The binder covered a mostly helical patch of bacterial hemerythrin, where exposed methionine, leucine and valine side chains lay between an arginine and an aspartate. All structures and binding effects described here were predicted by computation, not measured.

Target sequence: MALIEWGTDLSVEVPAFDEQHKKLIDLLNQLHDAMLQRRGREVMGPLLDELLSYTNYHFAAEERAFDRFQYPECAKHMEEHRKLLATAQELKAKHDAGSLAITVEVMDFLKKWVAEHIRKCDKLYTAFFADKAVEG

Starting design, a 92-residue minibinder: SKEAAERMLEFIRELEDVRLILLYIQVMDLAEDIEAALKRIINAINNGENVSIEEIKKLVDRYIELQKLMIIVGKRLPKRLGEYIKEKKAKQ

In silico complex, binder last:
Amino acid sequence: MALIEWGTDLSVEVPAFDEQHKKLIDLLNQLHDAMLQRRGREVMGPLLDELLSYTNYHFAAEERAFDRFQYPECAKHMEEHRKLLATAQELKAKHDAGSLAITVEVMDFLKKWVAEHIRKCDKLYTAFFADKAVEG
Amino acid sequence: SKEAAERMLEFIRELEDVRLILLYIQVMDLAEDIEAALKRIINAINNGENVSIEEIKKLVDRYIELQKLMIIVGKRLPKRLGEYIKEKKAKQ
Repeated sequence: MALIEWGTDLSVEVPAFDEQHKKLIDLLNQLHDAMLQRRGREVMGPLLDELLSYTNYHFAAEERAFDRFQYPECAKHMEEHRKLLATAQELKAKHDAGSLAITVEVMDFLKKWVAEHIRKCDKLYTAFFADKAVEG
Repeated sequence: SKEAAERMLEFIRELEDVRLILLYIQVMDLAEDIEAALKRIINAINNGENVSIEEIKKLVDRYIELQKLMIIVGKRLPKRLGEYIKEKKAKQ
């Protein structure tokens, strides 16, 4: 049972970023499945690591494109990236310290993080990048 | 018992409410964490070892979290079971 299903409503019409968003969604769905199967912390930790690592990679790719093409809303978007990364890093640190089991609240946050960020922030750049050669 | 908890999880999975399944798994995981922490503390005391205040604070925080989750599960499970029974009757 997937937490987030990819659909055209999530497309930012930039193929490189759509593929990166699909990977993020896949990682989040793997974490969700591991929770449903009641997998141990030895499985959940590496999945959180991979999700955080790929998120850093993805945000860096978007920010390079913002800089290269002078995206007007770059500063606002980068601030949202910083907020999301800070929260994710805190959750990872709590998990590594053994002070946090993956909870419904964390899954709700991660779903909001990926899906709502794409819908509300990333889709704002669709028109701007329509005529740009974004490589990712 | 752990066996009884596992049978309850199997029952809850049949209700097909993903949020309820995750909530109950979280209850099971927290309860096991609290039990393990208690056993470690008891063993430390029996061996004459110091137990840090931070370890005790973490245990209290986990117990408070467990209480909150048990209330949420206690409200959601009967509601979902009632819906499930109605769904089965509507398909007869």

The binder's second helix supplied most of the starting interface. Its Ile21, Leu22 and Ile25 gathered around target Leu36, while Val18 touched target Met1 and Leu23 met target Val104. Binder Glu6, Asp29 and Glu32 formed salt bridges with target Arg38, and binder Arg19 paired with target Asp108. Each mutant was made from, and compared with, the best design so far, called the incumbent.

## Mutant 1: D33S+E65S

D33S+E65S was predicted to bind far worse than the starting design and was dropped. Neither binder Asp33, in helix 2, nor Glu65, in helix 3, had held a steady contact with the target, yet the mutant could not be placed reliably. The contacts did not explain the loss.

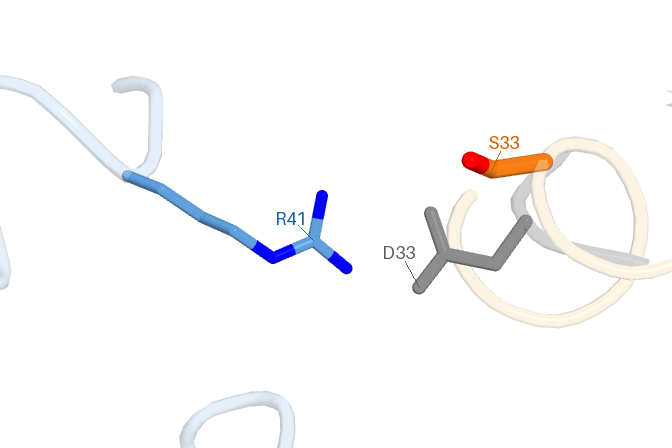
D33S overlaid on the earlier pose near target Arg41, with the old side chain gray, the new one orange and the target blue. Throughout, dashed lines are the polar contacts of just the one model drawn; only those that persist from model to model count as bonds in the text.

## Mutant 2: R19N+M28T

With R19N+M28T, computed binding went down sharply, and the starting design stayed. Binder Arg19 had paired with target Asp108, and Met28 had rested against target Arg38. No dependable pose emerged. Neutral asparagine cannot form a salt bridge and threonine lacks methionine's reach, so either mutation could have been responsible.

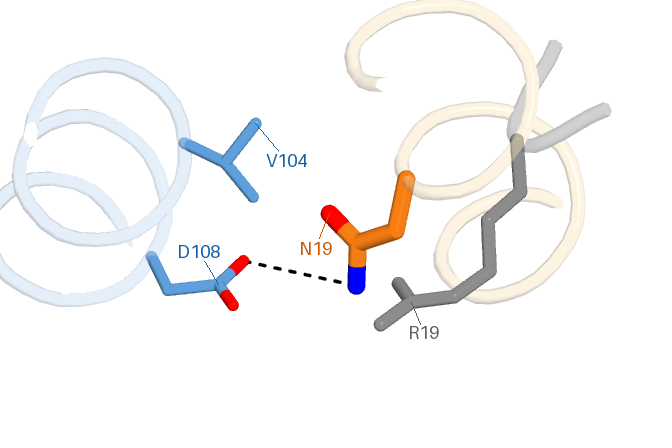
R19N with target Val104 and Asp108.

## Mutant 3: V18P+Q26E

V18P+Q26E scored above the starting design and became the incumbent. Binder Pro18 touched target Met1, as valine had, from near the start of helix 2, where proline is more easily tolerated than in mid-helix. Glu26 kept glutamine's hydrogen bond to the backbone of target Val104 and added contact with target Thr103. The pose shifted, and binder Leu22 now reached Val104 too. This fuller packing may have helped, though neither mutation could be credited alone.

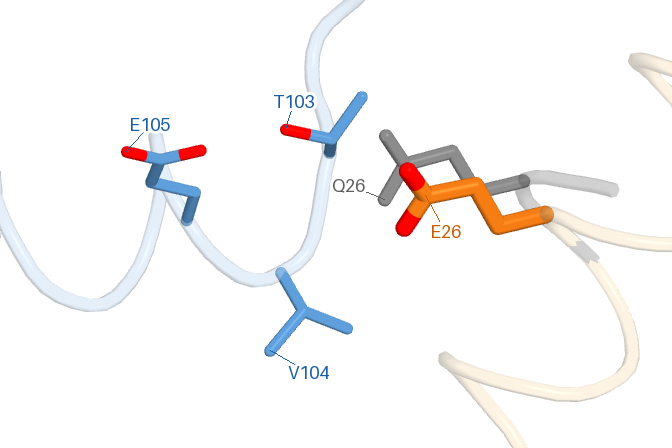
Q26E with target Thr103, Val104 and Glu105.

## Mutant 4: L23F+I45K

Predicted affinity was higher for L23F+I45K, and both mutations were carried forward. Binder Phe23 lay against target Val104, like the leucine before it, while position 45, farther along helix 2, had no lasting target contact in either form. The aromatic ring may have covered the valine better, but an indirect effect of Lys45 remained possible.

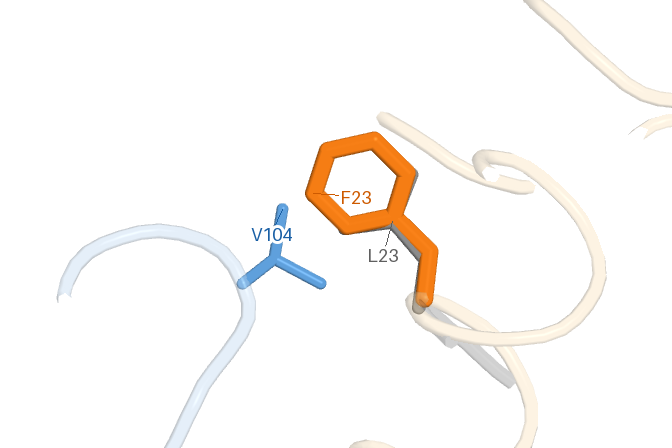
L23F beside target Val104.

## Mutant 5: F23M+E32D

F23M+E32D scored below the incumbent and was set aside. Binder Met23 still touched target Val104, and Asp32 preserved glutamate's salt bridge with target Arg38. With the partners unchanged, the cost may have lain in finer geometry, since methionine is more flexible than phenylalanine and aspartate is shorter than glutamate.

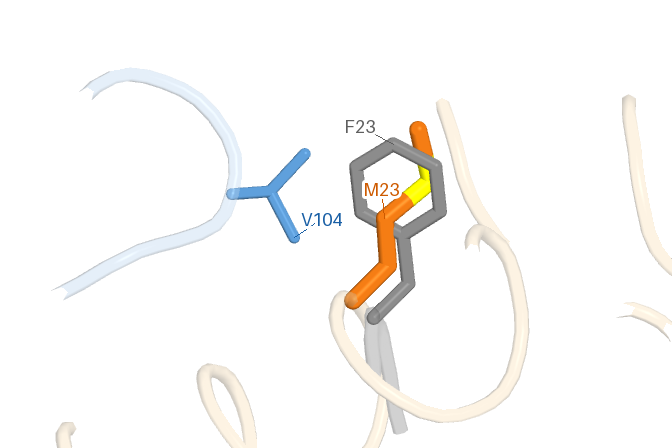
F23M beside target Val104.

## Mutant 6: R13H+D29A

R13H+D29A had much lower predicted affinity and was not kept. Binder Arg13, in helix 1, had donated a hydrogen bond to the backbone of target Leu36, and Asp29 had paired with target Arg38. The mutant's placement was uncertain. Alanine removed a charge facing the arginine, and histidine may have been too short to reach the backbone.

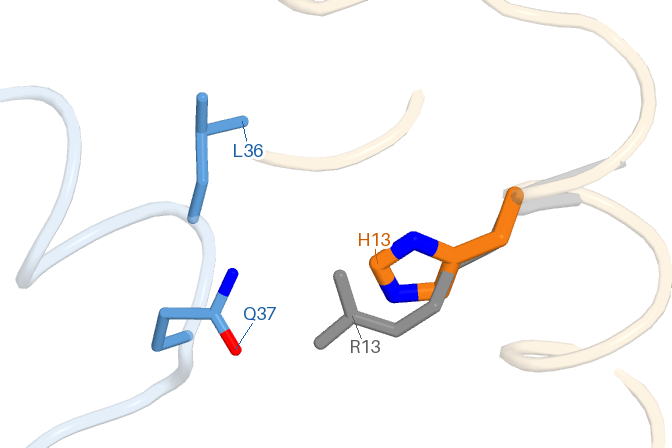
R13H overlaid on the earlier pose, with target Leu36 and Gln37.

## Mutant 7: L22V+D29R

Computed binding fell steeply with L22V+D29R, leaving the incumbent in place. Binder Leu22 had spanned target Met35, Leu36 and Val104, and Asp29 had complemented target Arg38. No trustworthy pose was found. Plausibly, the smaller valine underfilled the hydrophobic center, the new arginine repelled Arg38, or both.

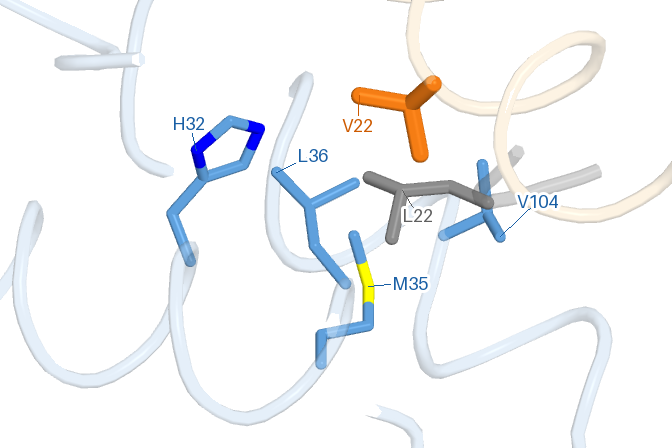
L22V among target His32, Met35, Leu36 and Val104.

## Mutant 8: E26D+D29E

E26D+D29E scored far below the incumbent and was discarded. Binder Glu26 had reached target Thr103 and the Val104 backbone, and Asp29 had bridged to target Arg38, but the mutant had no well-defined position on the target. Both mutations conserved charge, which suggested that side-chain length mattered at one or both sites.

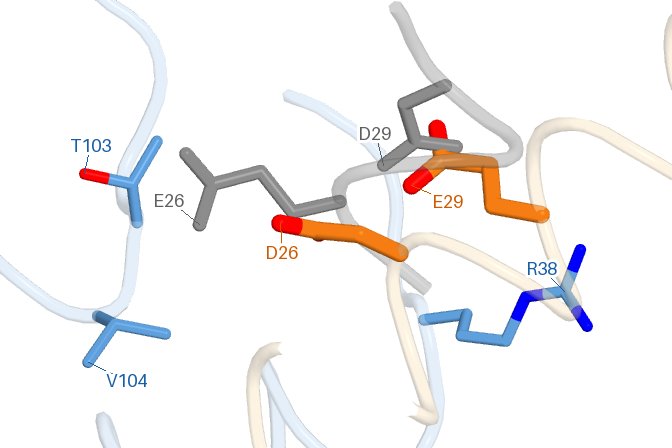
E26D+D29E with target Arg38, Thr103 and Val104.

## Mutant 9: E26L+E32Y

The E26L+E32Y mutant was predicted to bind much worse, so the incumbent stood. Its arrangement on the target was unresolved. Leucine's side chain could not replace the hydrogen bond from binder Glu26 to the target Val104 backbone, nor tyrosine the salt bridge from Glu32 to target Arg38. Losing either polar interaction may have contributed.

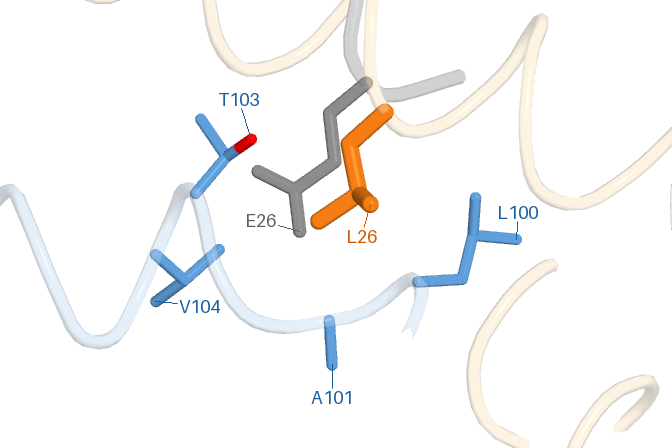
E26L with target Leu100, Ala101, Thr103 and Val104.

## Mutant 10: E16K+I53K

Computed binding went up with E16K+I53K, which became the incumbent. Neither binder position 16, in the loop before helix 2, nor 53, in helix 3, steadily touched the target before or after. Elsewhere, target Arg41 joined the interface, packing against binder Asp29 and forming a salt bridge with Asp33. The benefit thus appeared indirect, and the contacts did not show how either lysine might have caused it.

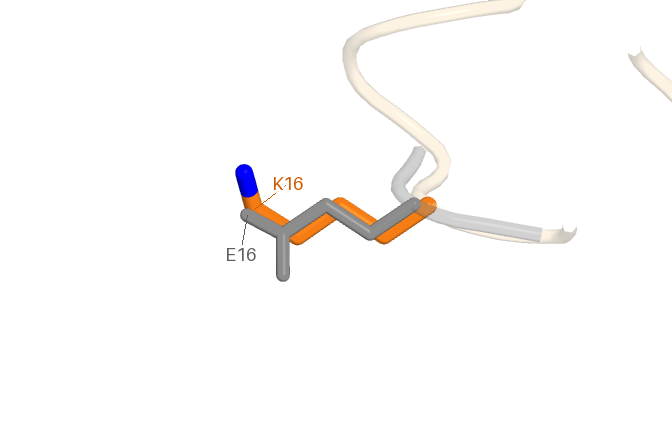
E16K, with no target residue near enough to be drawn.

## Mutant 11: R13I+P18Y

Predicted affinity was lower with R13I+P18Y, and neither mutation was retained. Binder Ile13 leaned on target Leu36 in place of arginine's backbone hydrogen bond. Tyr18 exchanged proline's contact with target Met1 for packing against Leu3, Met107 and Lys111 and a hydrogen bond to Asp108.

The pose shifted, bringing binder Arg19 onto target Val104 and Leu22 onto target Thr103 and Met107. However, binder Ile21 and Leu22 left Leu36, and Glu26 lost its hydrogen bond to Val104. The new contacts apparently did not make up for those surrendered at the center.

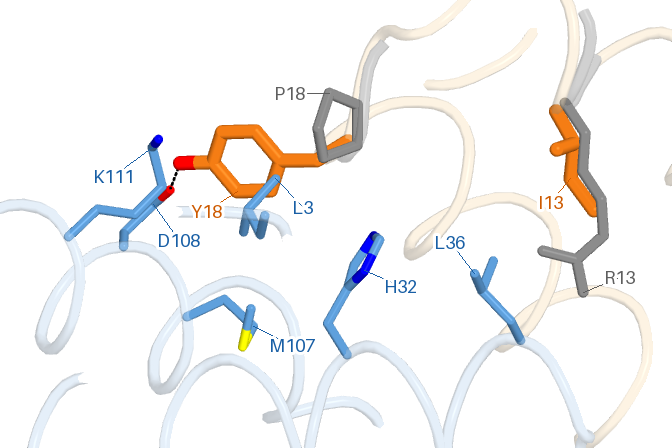
R13I+P18Y, with the old binder overlaid on the new pose near target Leu3, Leu36, Met107, Asp108 and Lys111.

## Mutant 12: E32D+D33S

E32D+D33S was predicted to bind worse and was dropped. Binder Asp32 maintained the salt bridge with target Arg38, but Ser33 lost the one with target Arg41, and Asp29 also parted from Arg41. Releasing that arginine was a plausible cost, although E32D, also present in mutant 5, may have shared the blame.

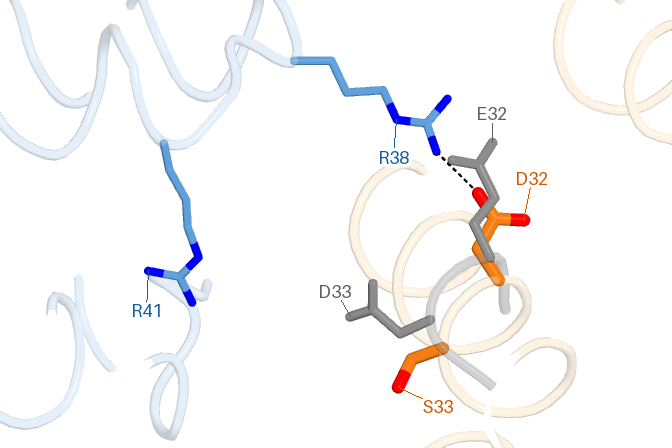
E32D+D33S with target Arg38 and Arg41.

## Mutant 13: P18V+D33Y

P18V+D33Y sent computed binding far down, and the incumbent remained. Binder Pro18 had touched target Met1 and Asp33 had paired with target Arg41, whereas the mutant gave no reliable pose. Because valine had made the Met1 contact in the starting design, suspicion fell more on the bulky, uncharged Tyr33, though it was not tested alone.

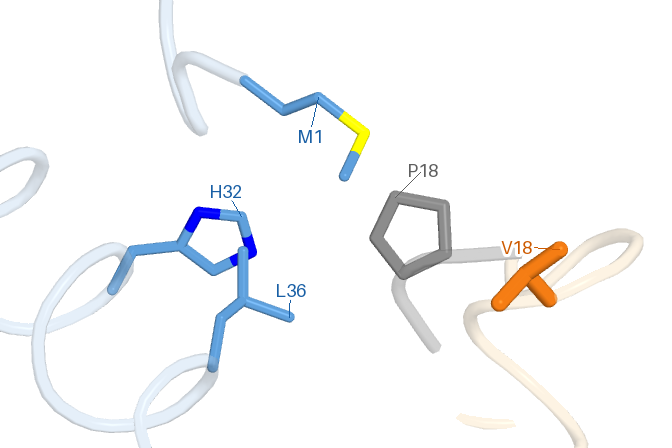
P18V overlaid on the earlier pose, with target Met1, His32 and Leu36.

## Mutant 14: R13F+L22Q

R13F+L22Q scored far below the incumbent and went no further. The complex could not be modelled with confidence. Phenylalanine could not supply binder Arg13's hydrogen bond to the target Leu36 backbone. Glutamine put a polar amide where Leu22 had met target Met35, Leu36 and Val104, probably a poor match for that oily surface.

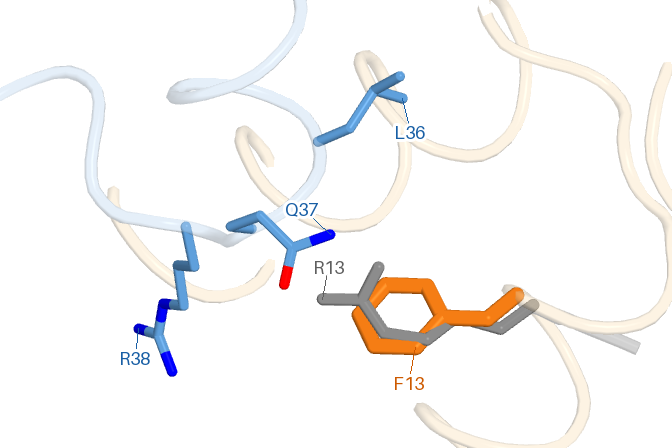
R13F overlaid on the earlier pose, with target Leu36, Gln37 and Arg38.

## Mutant 15: E26T+D29I

For E26T+D29I, predicted affinity was much lower, and the pair was rejected. Binder Thr26 retained the contact with target Thr103 and the hydrogen bond to Val104, and also packed against that valine. Ile29 lost aspartate's contacts with target Arg38 and Arg41, only grazing Ala101 and Ile102, and binder Asp33 lost Arg41 too.

Binder Ile25 gained target Met35, and Glu6 recovered its starting salt bridge with Arg38, which the incumbent lacked. Binder Glu65, though, came near the like-charged target Glu105. The loss seemed more likely to reflect poorer charge pairing than poorer packing.

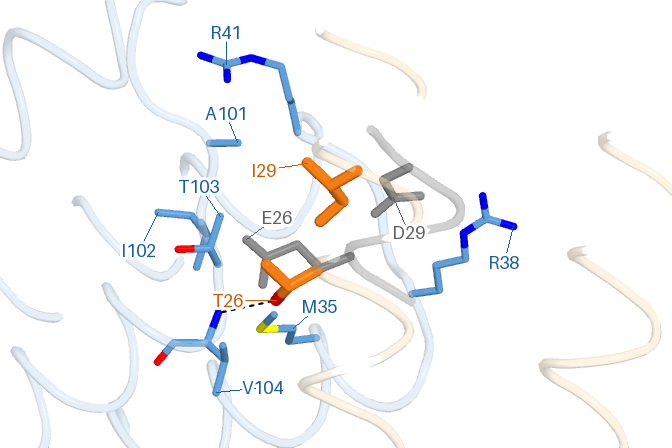
E26T+D29I with target Arg38, Arg41, Ala101, Ile102, Thr103 and Val104.

## Mutant 16: R13M+P18K

R13M+P18K was predicted to bind far worse and was not adopted. No convincing pose remained. Methionine could not reproduce binder Arg13's hydrogen bond to the target Leu36 backbone, and lysine brought a charge to where Pro18 had met the nonpolar side chain of target Met1. Either might have unsettled the interface.

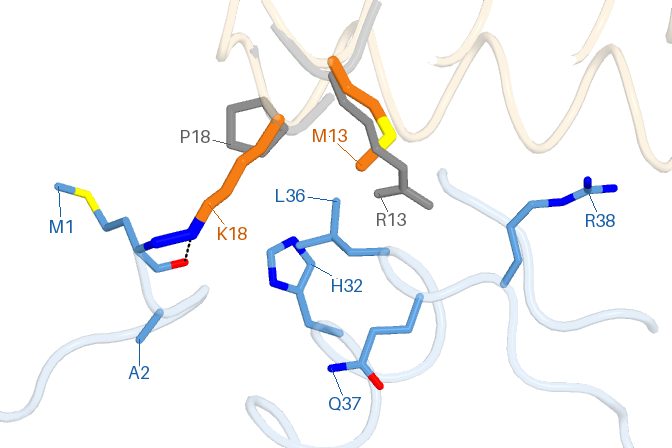
R13M+P18K with target Met1, His32, Leu36 and Gln37.

## Mutant 17: E26A+E32R

Computed binding dropped a long way with E26A+E32R, so the incumbent was kept. Binder Ala26 no longer held target Thr103 or Val104, and Arg32 put a positive charge beside target Arg38, where glutamate had formed a salt bridge. Binder Asp29 and Asp33 both lost target Arg41. Binder Glu6 paired with Arg38, but this apparently could not offset the lost contacts and likely repulsion.

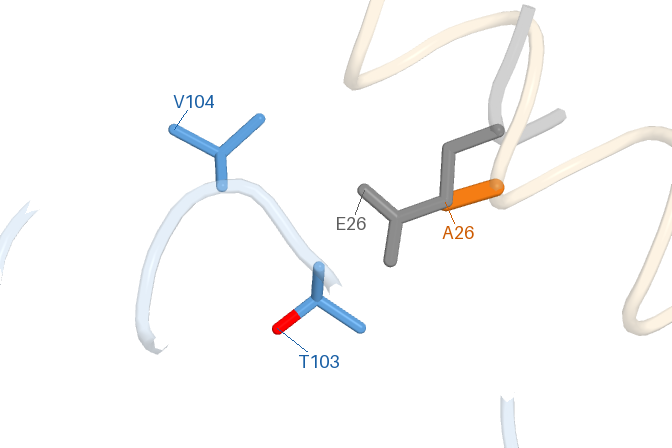
E26A with target Thr103 and Val104.

## Mutant 18: I25L+D33E

I25L+D33E scored far below the incumbent and was discarded. Binder Leu25 touched target Leu36 and Arg38, as isoleucine had, but Glu33 failed to keep aspartate's salt bridge with target Arg41, and Asp29 lost that arginine as well. Binder Glu6 gained Arg38, and Pro18 gained Leu36. Losing Arg41 may have mattered, but mutant 12 lost it at a smaller cost, so the contacts did not fully explain this drop.

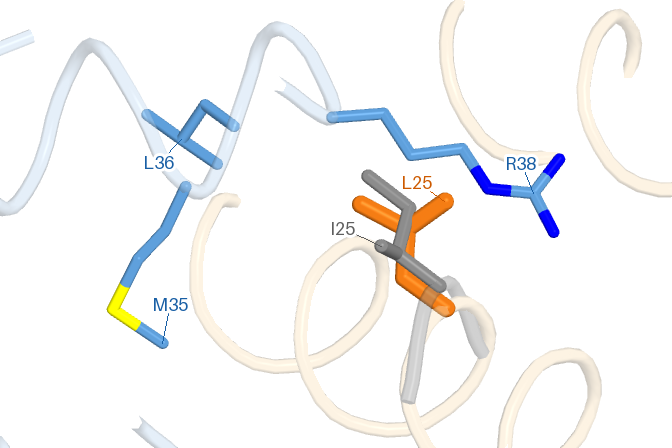
I25L with target Met35, Leu36 and Arg38.

## The final design

The best design was mutant 10, which carried V18P+Q26E, L23F+I45K and E16K+I53K. It was predicted to bind far better than the starting design, and its interface was modelled with confidence.

Final sequence: SKEAAERMLEFIRELKDPRLILFYIEVMDLAEDIEAALKRIINAKNNGENVSKEEIKKLVDRYIELQKLMIIVGKRLPKRLGEYIKEKKAKQ

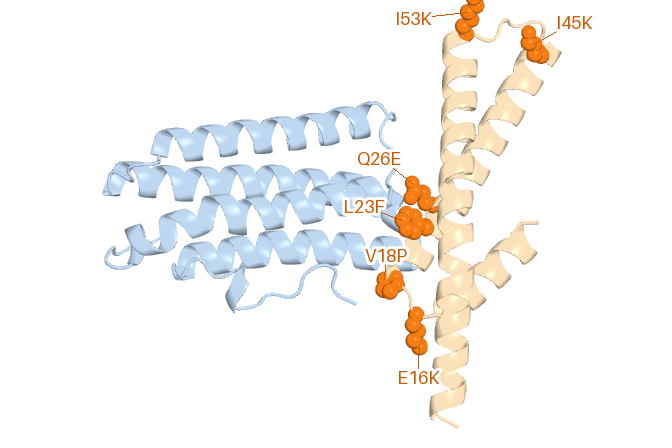
The final complex, with the target pale blue, the binder pale orange and the side chains that differ from the start as orange spheres.

## What the predictions favored

Because mutations came in pairs, the preferences at single positions were inferences. The predictions favored a helix with a hydrophobic center: binder Ile21, Leu22 and Ile25 around target Leu36, with Leu22 and Phe23 on target Val104. A compact, nonpolar residue at binder position 18 suited target Met1. Long polar side chains flanked this center, with binder Arg13 and Glu26 bonding to the target backbone at Leu36 and Val104, and Arg19 pairing with target Asp108.

Farther along the helix, the predictions favored acids: binder Asp29 and Glu32 facing target Arg38, with Met28 packed alongside, and Asp33 facing target Arg41. The changes to avoid, all seen in mutants with lower predicted affinity, were a smaller or polar residue at position 22, the loss of either backbone hydrogen bond, and neutral or positive replacements for those acids. Even swaps between aspartate and glutamate at positions 26, 29, 32 and 33 appeared only in mutants with lower computed binding, suggesting that this surface needed side chains matched in length as well as charge.